The target is a bacterial protein containing a DUF2384 domain. Its binding site spans several helices and nearby loops, where leucine-rich surfaces lie beside charged side chains.

Target sequence: MSLPRLKESTDITGQSGPDLTSDEARSGLAKLITKLFDLWQLSTADRLELLGQSPNSRANLTKYRNGAPLPNLRDLLDRVGWLLSIHKSLRLLYPHNETLRYAWINLRNKAFENLTPLQVMRDDGIIGIAKVSRYLDYQRGR

Starting design, an 82-residue helical minibinder: QKEFSWLSFFIRFLELFWEKFLKYLRKKFPSSKDFEEFLRKNGKSHLSLFWEVFSDFFFNDPDAFEDFLNGDDDFFDDFFDQ

Predicted complex (target, then binder):
Amino acid sequence: MSLPRLKESTDITGQSGPDLTSDEARSGLAKLITKLFDLWQLSTADRLELLGQSPNSRANLTKYRNGAPLPNLRDLLDRVGWLLSIHKSLRLLYPHNETLRYAWINLRNKAFENLTPLQVMRDDGIIGIAKVSRYLDYQRGR
Amino acid sequence: QKEFSWLSFFIRFLELFWEKFLKYLRKKFPSSKDFEEFLRKNGKSHLSLFWEVFSDFFFNDPDAFEDFLNGDDDFFDDFFDQ
Repeated sequence: MSLPRLKESTDITGQSGPDLTSDEARSGLAKLITKLFDLWQLSTADRLELLGQSPNSRANLTKYRNGAPLPNLRDLLDRVGWLLSIHKSLRLLYPHNETLRYAWINLRNKAFENLTPLQVMRDDGIIGIAKVSRYLDYQRGR
Repeated sequence: QKEFSWLSFFIRFLELFWEKFLKYLRKKFPSSKDFEEFLRKNGKSHLSLFWEVFSDFFFNDPDAFEDFLNGDDDFFDDFFDQ
């Protein structure tokens, strides 16, 4: 017998899957982004800015680390999706160099006019995050 | 900004990973009873196991990501052959 809870809800028609908009899924996303921020060794201020949250919202970071679901807010979820996609691309570009993979956002890059990718992401908000993600996708596809 | 969301794209990636996870489980565990016993022995639920496996795949395993994209599911063996 298959796993009844998911087999029945995930029939291979493409119309159903786990409810990834649920609180449990957004809790999973909160833990994933916290782990990424830890691996990038980001300051509290950088984490809040990348999430588009006030510098006074430090308590949110603690809640996400402990598994509180990300609020169902489009801007926040899009930022998290872009940031996780950056990691996905770095995994493909640097599969055997973990140090470079996690340092990359702090390295000056000619494609960003000699700014670091982290600086671009902070300066341009969600558009900056998307720009960095698209740059990495382009590099991966060469 | 509304016409394409990276969250929807990443959620679709999670859904594909979930589908491969289920396919692997059907091969690994001949019955749901065997899988439920595995969960009990390890103190896990279906979802806690999924997020643990996905997080390890996503952050830790250097080769698993390309294997996943190429349709290979052998990387799951590391989580279930303890």

Every effect described here rests on a computer's assessment of a predicted interface, so neither structures nor outcomes are measured. Each variant applies several swaps to the working design, the best binder so far, which makes any explanation involving one swap an inference.

## Variant 1

Binder residues Gln1, Lys2 and Glu36 make no lasting contact with the target. Do Gln1Asn, Lys2Asn and Glu36Gln improve predicted binding?

Yes, predicted binding goes up, and all three swaps are kept. Gln36, in helix 2, hydrogen-bonds to the backbone of target Thr13. The binder shifts, bringing its Ile11, Glu15 and Phe35 against target Leu3, Leu6 and Thr13, respectively. Unlike glutamate, glutamine can donate a hydrogen bond, which may help secure this stretch.

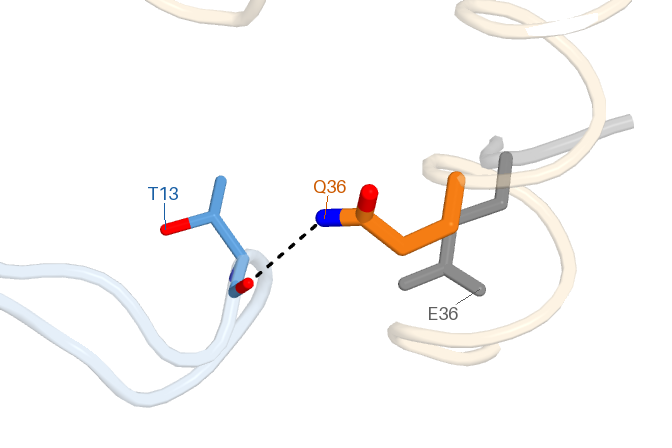
Glu36Gln beside target Thr13, with the old side chain gray, the new one orange and the target blue. The close-ups each come from a single predicted structure, whose polar contacts are dashed; a bond that most other predictions lack is treated as absent in the text.

## Variant 2

Binder Phe10 rests on target Leu29 and Leu84, Ser31 grazes target Ile12, and Leu47 meets target Pro18 and Glu24. Binder Phe59 occupies a pocket of target Leu32, Lys35, Leu36, Leu39 and His87. Are Phe10Tyr, Ser31Arg, Leu47Phe and Phe59Tyr a gain, a loss or a wash?

A large predicted loss. The binder cannot be placed reliably, so there are no new contacts to inspect. Adding hydroxyls and bulk at hydrophobic contacts may be costly.

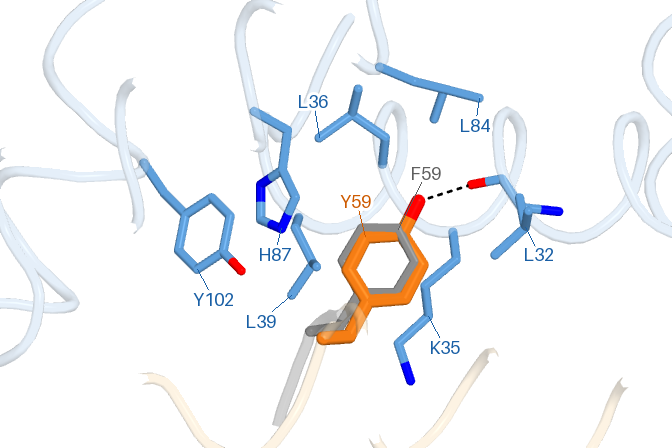
Phe59Tyr among target Leu32, Lys35, Leu36, Leu39 and His87.

## Variant 3

The swaps are Glu3Phe, Trp51Met, Ser55Glu and Asn60Gly. Glu3 has no steady partner, while Trp51, in helix 3, lies against target Gly28 and Leu32. Ser55 brushes target Leu32, and Asn60 brushes target Lys35 and Arg91. Is this variant predicted to bind more strongly or more weakly?

More strongly, by prediction, and it becomes the working design. Met51 covers target Gly28 and Leu29, Glu55 leans on target Leu32, Gly60 makes a backbone hydrogen bond to target Arg91, and Phe3 grazes target Trp82. In the shifted pose, binder Ser45 and Glu66 hydrogen-bond to target Glu24 and His96, respectively. A slimmer methionine and a flexible glycine may let helix 3 and the following loop settle better.

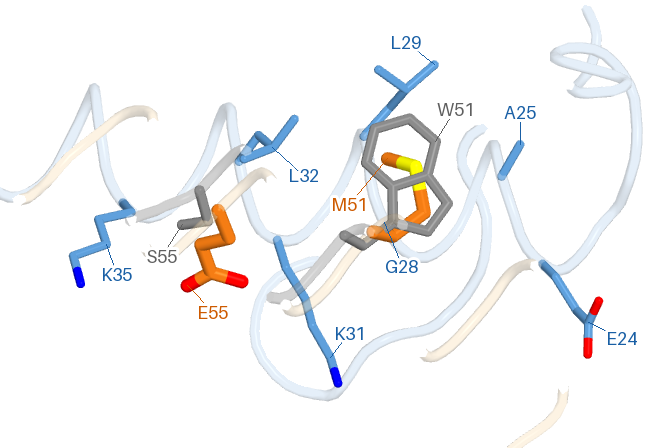
Trp51Met and Ser55Glu near target Gly28, Leu29, Leu32 and Lys35.

## Variant 4

Binder Phe3 and Leu25 lightly touch target Trp82 and Leu3, and binder Phe59 fills its pocket. Could Phe3Leu, Leu25Arg and Phe59Gln boost binding?

No, they are expected to reduce it sharply, and no dependable pose emerges. A likely cause is the placement of a polar amide among the pocket's leucines.

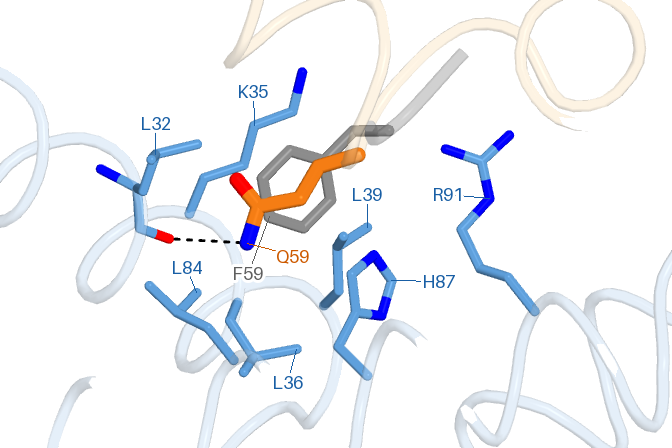
Phe59Gln with target Leu32, Leu36, Leu39 and His87.

## Variant 5

Binder Glu19 skims target Ser16, Phe35 rests on target Leu3, and Phe59 sits in the pocket. Should Glu19Asp, Phe35Ile and Phe59Leu give worse binding than the working design?

Yes, modelled binding is worse. Leu59 keeps the pocket contacts and Asp19 forms a salt bridge with target Lys7, but Ile35 loses its hold. The pose shifts, and binder Gly60 and Glu66 lose their hydrogen bonds. Leucine may reach the same pocket walls as phenylalanine while filling the space less well.

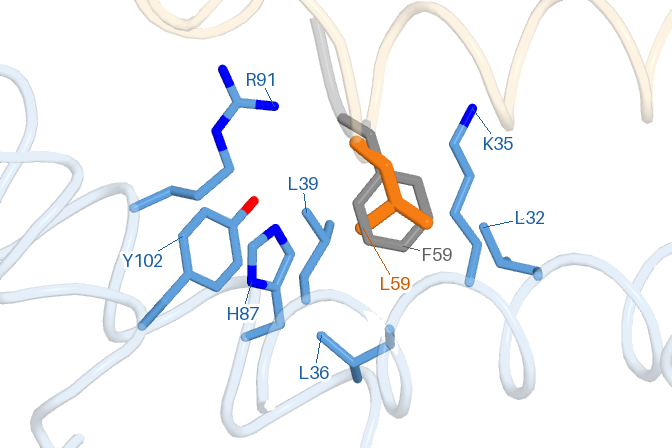
Phe59Leu among target Leu32, Lys35, Leu36, Leu39 and His87.

## Variant 6

Binder Trp6 and Asp63 just reach target Asp78 and His96, while binder Asp61 has a backbone hydrogen bond to target Arg91. Are Trp6Met, Asp61Trp and Asp63Thr an upgrade or a downgrade?

A predicted downgrade. Met6 nestles against target Trp82, Ser133 and Arg134, and Trp61 keeps the backbone bond. However, Thr63 has no steady partner, and the shifted binder loses its Gly60 bond. Removing negative charges near target Arg91 may outweigh the added packing.

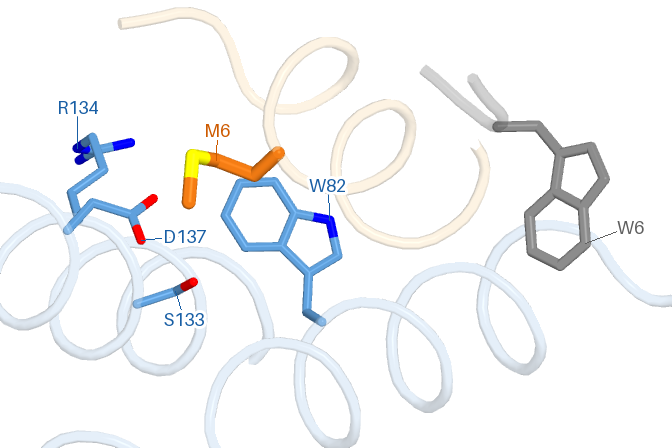
Trp6Met near target Trp82, Ser133 and Arg134, with the old binder laid onto the new pose.

## Variant 7

In binder helix 1, Phe9 contacts target Lys88, Phe10 contacts target Leu84 and Ser85, and Glu19 skims target Ser16. Do Phe9Tyr, Phe10Met and Glu19Trp make binding better?

No, predicted binding stays about the same, and the swaps are not kept. Met10 preserves the packing, and Trp19 both rests on and hydrogen-bonds to target Ser16. Tyr9 disengages, and binder Glu66 loses its bond to target His96, so gains and losses may cancel.

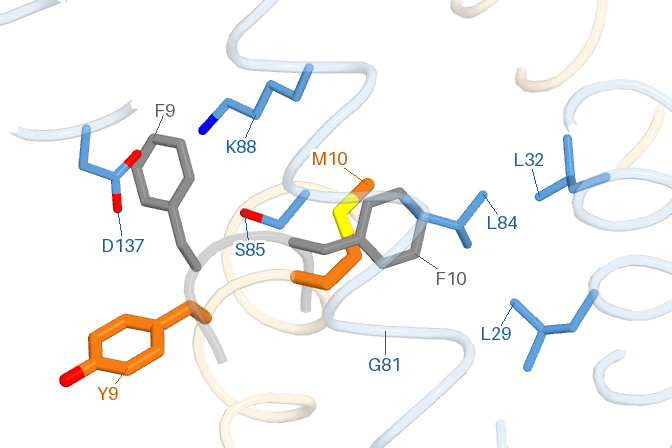
Phe10Met and Phe9Tyr near target Leu84, Ser85 and Lys88.

## Variant 8

Binder Phe10 lies on target Leu84 and Ser85, Phe59 in the pocket, and Phe65, in helix 4, on target Arg91 and Leu92. Do Phe10Ile, Phe59Gln and Phe65Glu bring a gain, a loss or a wash?

A large computed loss, with no trustworthy pose. Replacing three aromatic rings, two with polar or charged groups, probably strips away too much hydrophobic packing.

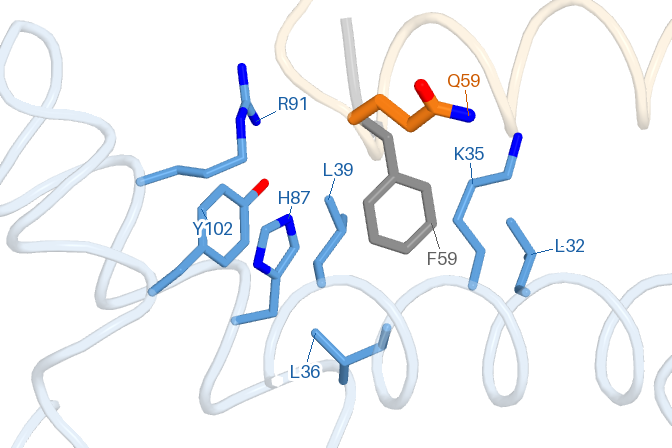
Phe59Gln beside target Leu32, Lys35, Leu36, Leu39 and His87.

## Variant 9

Binder Asn1 has no steady contact, Phe35 meets target Leu3, and Phe65 covers target Arg91 and Leu92. Do Asn1Tyr, Phe35Leu and Phe65Met make a stronger or weaker binder?

Neither: it is predicted to be about on par with the working design, which stays. Tyr1 and Leu35 find no stable partners, while Met65 retains the ring's neighbors. Methionine's nonpolar chain seems an adequate substitute on this patch.

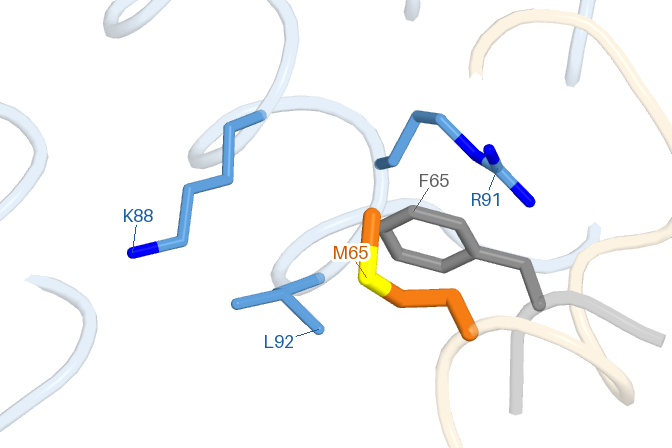
Phe65Met against target Lys88, Arg91 and Leu92.

## Variant 10

Binder Phe3 grazes target Trp82, Leu14 rests on target Leu20, and Pro62 brushes target Arg91, Pro95 and His96. Could Phe3Tyr, Leu14Phe and Pro62Arg boost binding?

No, they are predicted to reduce it. In a shifted pose, Tyr3 grazes target Arg74, Phe14 adds target Leu6, and Arg62 makes a backbone hydrogen bond to target Arg91. These contacts do not explain the decline, though losing proline's rigidity or bringing like charges together might.

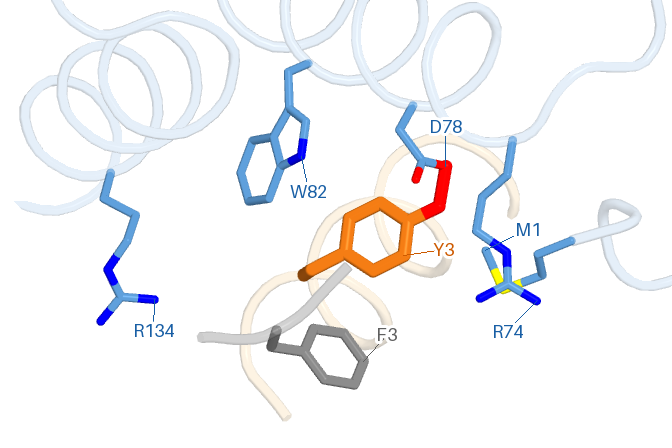
Phe3Tyr near target Arg74, Asp78 and Trp82.

## Variant 11

Binder Ser8 and Asn42 lack steady contacts, and Phe65 sits on target Arg91 and Leu92. Should the Ser8Asn, Asn42Lys and Phe65Trp variant bind worse than the working design?

No, it is expected to bind better, and its swaps carry forward. Trp65 keeps the old partners and also reaches target Lys88, while Asn8 and Lys42 remain unengaged. The broader ring, lying along the hydrocarbon portions of lysine and arginine, plausibly contributes. The gain comes despite a shift that costs binder Phe57, Asp61 and Glu66 their hydrogen bonds.

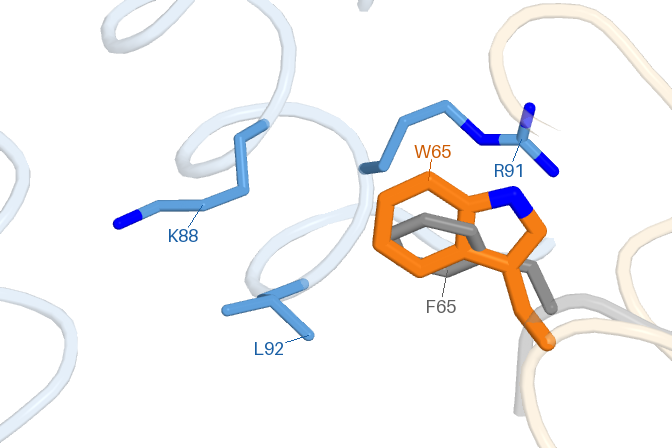
Phe65Trp against target Lys88, Arg91 and Leu92.

## Variant 12

Binder Phe9 now skims target Ser85, Lys88 and Asp137. Binder Trp65 spans target Lys88, Arg91 and Leu92, and its neighbor Glu66 has no steady partner. Are Phe9Asp, Trp65Phe and Glu66Leu an upgrade or a downgrade?

Neither: the prediction is a sideways move, and the working design stands. Phe65 gives up target Lys88, but Asp9 forms salt bridges with target Lys88 and Arg142, and Leu66 meets target Pro95. These additions may offset the smaller ring.

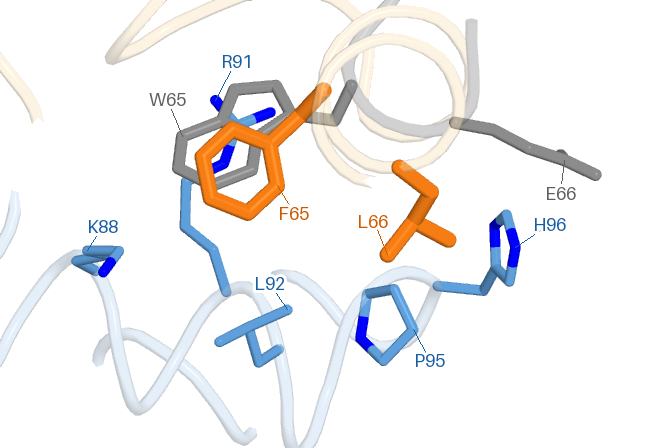
Trp65Phe and Glu66Leu near target Lys88, Arg91, Leu92 and Pro95.

## Variant 13

In binder helix 1, Asn2 is unengaged, Phe3 and Phe4 brush target Trp82, and Phe13 leans on target Lys88. Do Asn2Phe, Phe3Pro, Phe4His and Phe13Gln improve binding?

No, predicted binding is far worse. Phe2 finds target Ile126 and Ile127, Pro3 and His4 make only glancing contacts, and Gln13 still meets target Lys88. Binder Trp65, however, loses target Lys88 and Leu92. Removing the ring at position 13 may loosen this shared patch, and proline may alter the start of the helix.

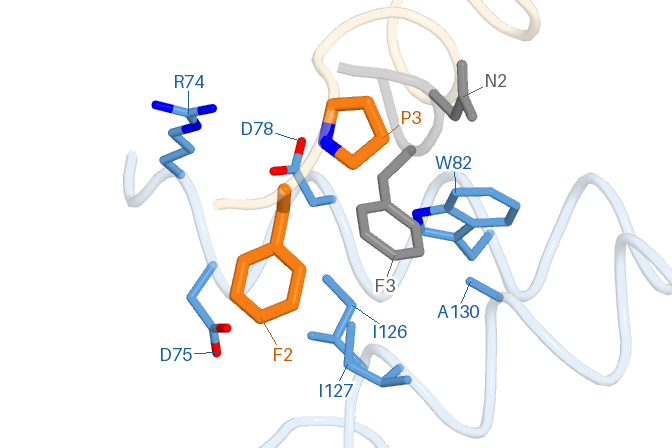
Phe3Pro and Asn2Phe near target Trp82, Ile126 and Ile127.

## Variant 14

Binder Phe4 grazes target Trp82, Met51 lies over target Gly28, and Phe59 occupies the pocket. Are Phe4Leu, Met51Trp and Phe59Ile a gain, a loss or a wash?

A large modelled loss, leaving the binder's placement uncertain. The starting design accommodates Trp51, so suspicion falls more on Ile59, whose branched shape may fit the pocket poorly.

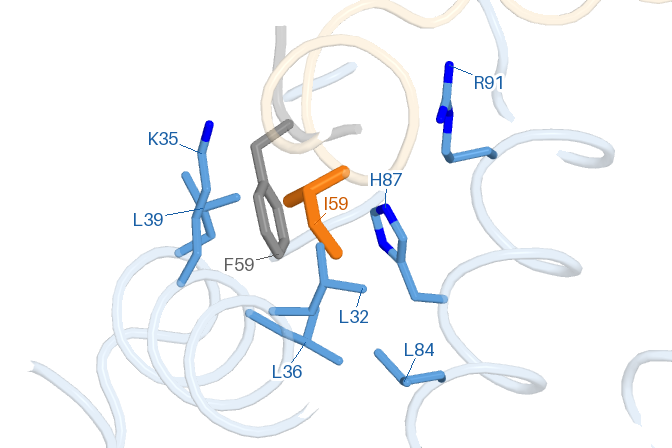
Phe59Ile among target Leu32, Leu36, Leu39 and His87.

## Variant 15

Binder Phe10 contacts target Leu29, Gly81, Leu84 and Ser85. Binder Ser45 hydrogen-bonds to target Glu24, and Trp65 covers target Lys88, Arg91 and Leu92. Do Phe10Met, Ser45Ala and Trp65Tyr make a stronger or weaker binder?

Weaker, by prediction. Met10 misses target Leu29, Ala45 has no hydroxyl to offer target Glu24, and Tyr65 no longer reaches target Lys88. Since Met10 is tolerated in variant 7, the decline may reflect several small losses together.

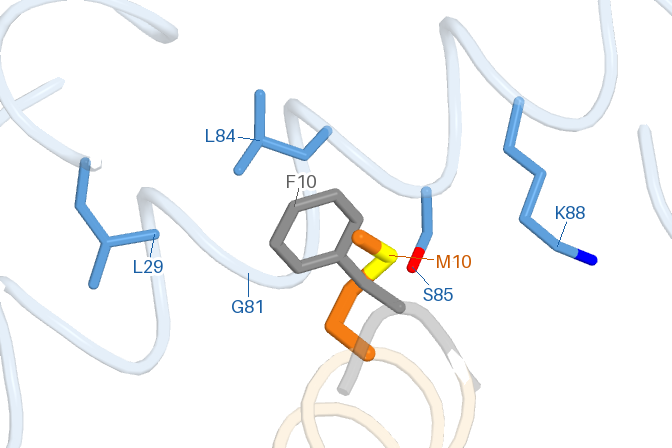
Phe10Met near target Leu29, Gly81, Leu84 and Ser85.

## Variant 16

In binder helix 3, His46 rests on target Leu3, Phe54 rests on target Leu32, Phe57 brushes target Arg91, and Phe59 fills the pocket. Could His46Ser, Phe54Val, Phe57Trp and Phe59Tyr boost binding?

No, computed binding falls. Ser46 meets target Thr13, and Trp57 makes a backbone hydrogen bond to target Arg91. Tyr59 stays in the pocket and hydrogen-bonds to the backbone of target Leu32 and Leu36, so tyrosine can fit and need not explain variant 2 alone. Val54 only skims target Leu32, and binder Glu55, Pro62 and Trp65 lose contacts, suggesting that thinner packing outweighs the new bonds.

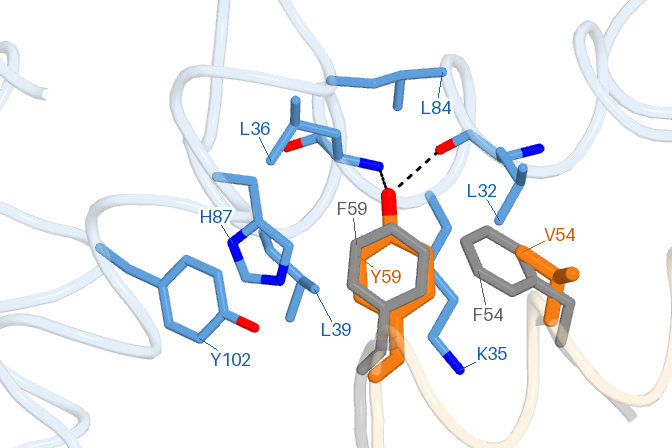
Phe59Tyr and Phe54Val near target Leu32, Lys35, Leu36 and His87.

## What the target wants

The best design is variant 11, which also carries the swaps from variants 1 and 3. It is predicted to bind far better than the starting design, with a confidently modelled interface.

Final sequence: NNFFSWLNFFIRFLELFWEKFLKYLRKKFPSSKDFQEFLRKKGKSHLSLFMEVFEDFFFGDPDAWEDFLNGDDDFFDDFFDQ

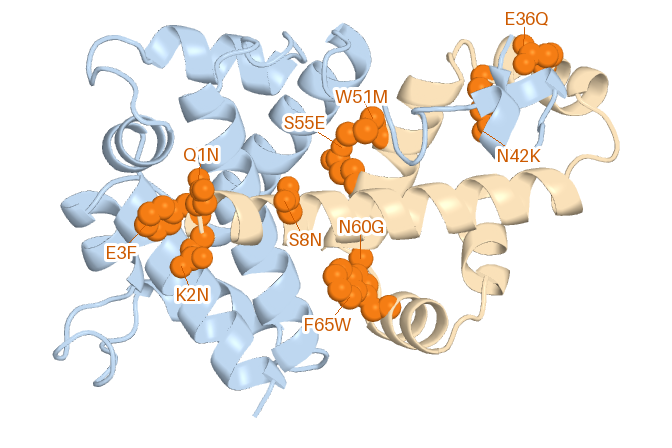
The final complex, with the target pale blue, the binder pale orange and side chains that differ from the start as orange spheres.

The predictions favor a largely aromatic, hydrophobic binding face. Binder Phe59 fills the pocket of target Leu32, Lys35, Leu36, Leu39 and His87. Around it, binder Phe54 covers target Leu32, Phe10 and Phe58 meet target Leu84, and Phe13 meets target Lys88. Binder position 65 suits a large nonpolar side chain, with tryptophan spanning target Lys88, Arg91 and Leu92.

They also favor, as a group, flexible Met51 over target Gly28, Glu55 alongside target Leu32 and Lys35, and Gly60 with its backbone bond to target Arg91. A hydroxyl at binder position 45 supplies a partner for target Glu24.

The predictions argue most consistently against replacing binder Phe59: every variant that does so fares worse, although each includes other swaps. They also discourage trading interface rings for small or polar side chains at binder positions 13, 54 and 65. An added salt bridge, hydrogen bond or peripheral contact does not reliably improve predicted binding when the central packing suffers.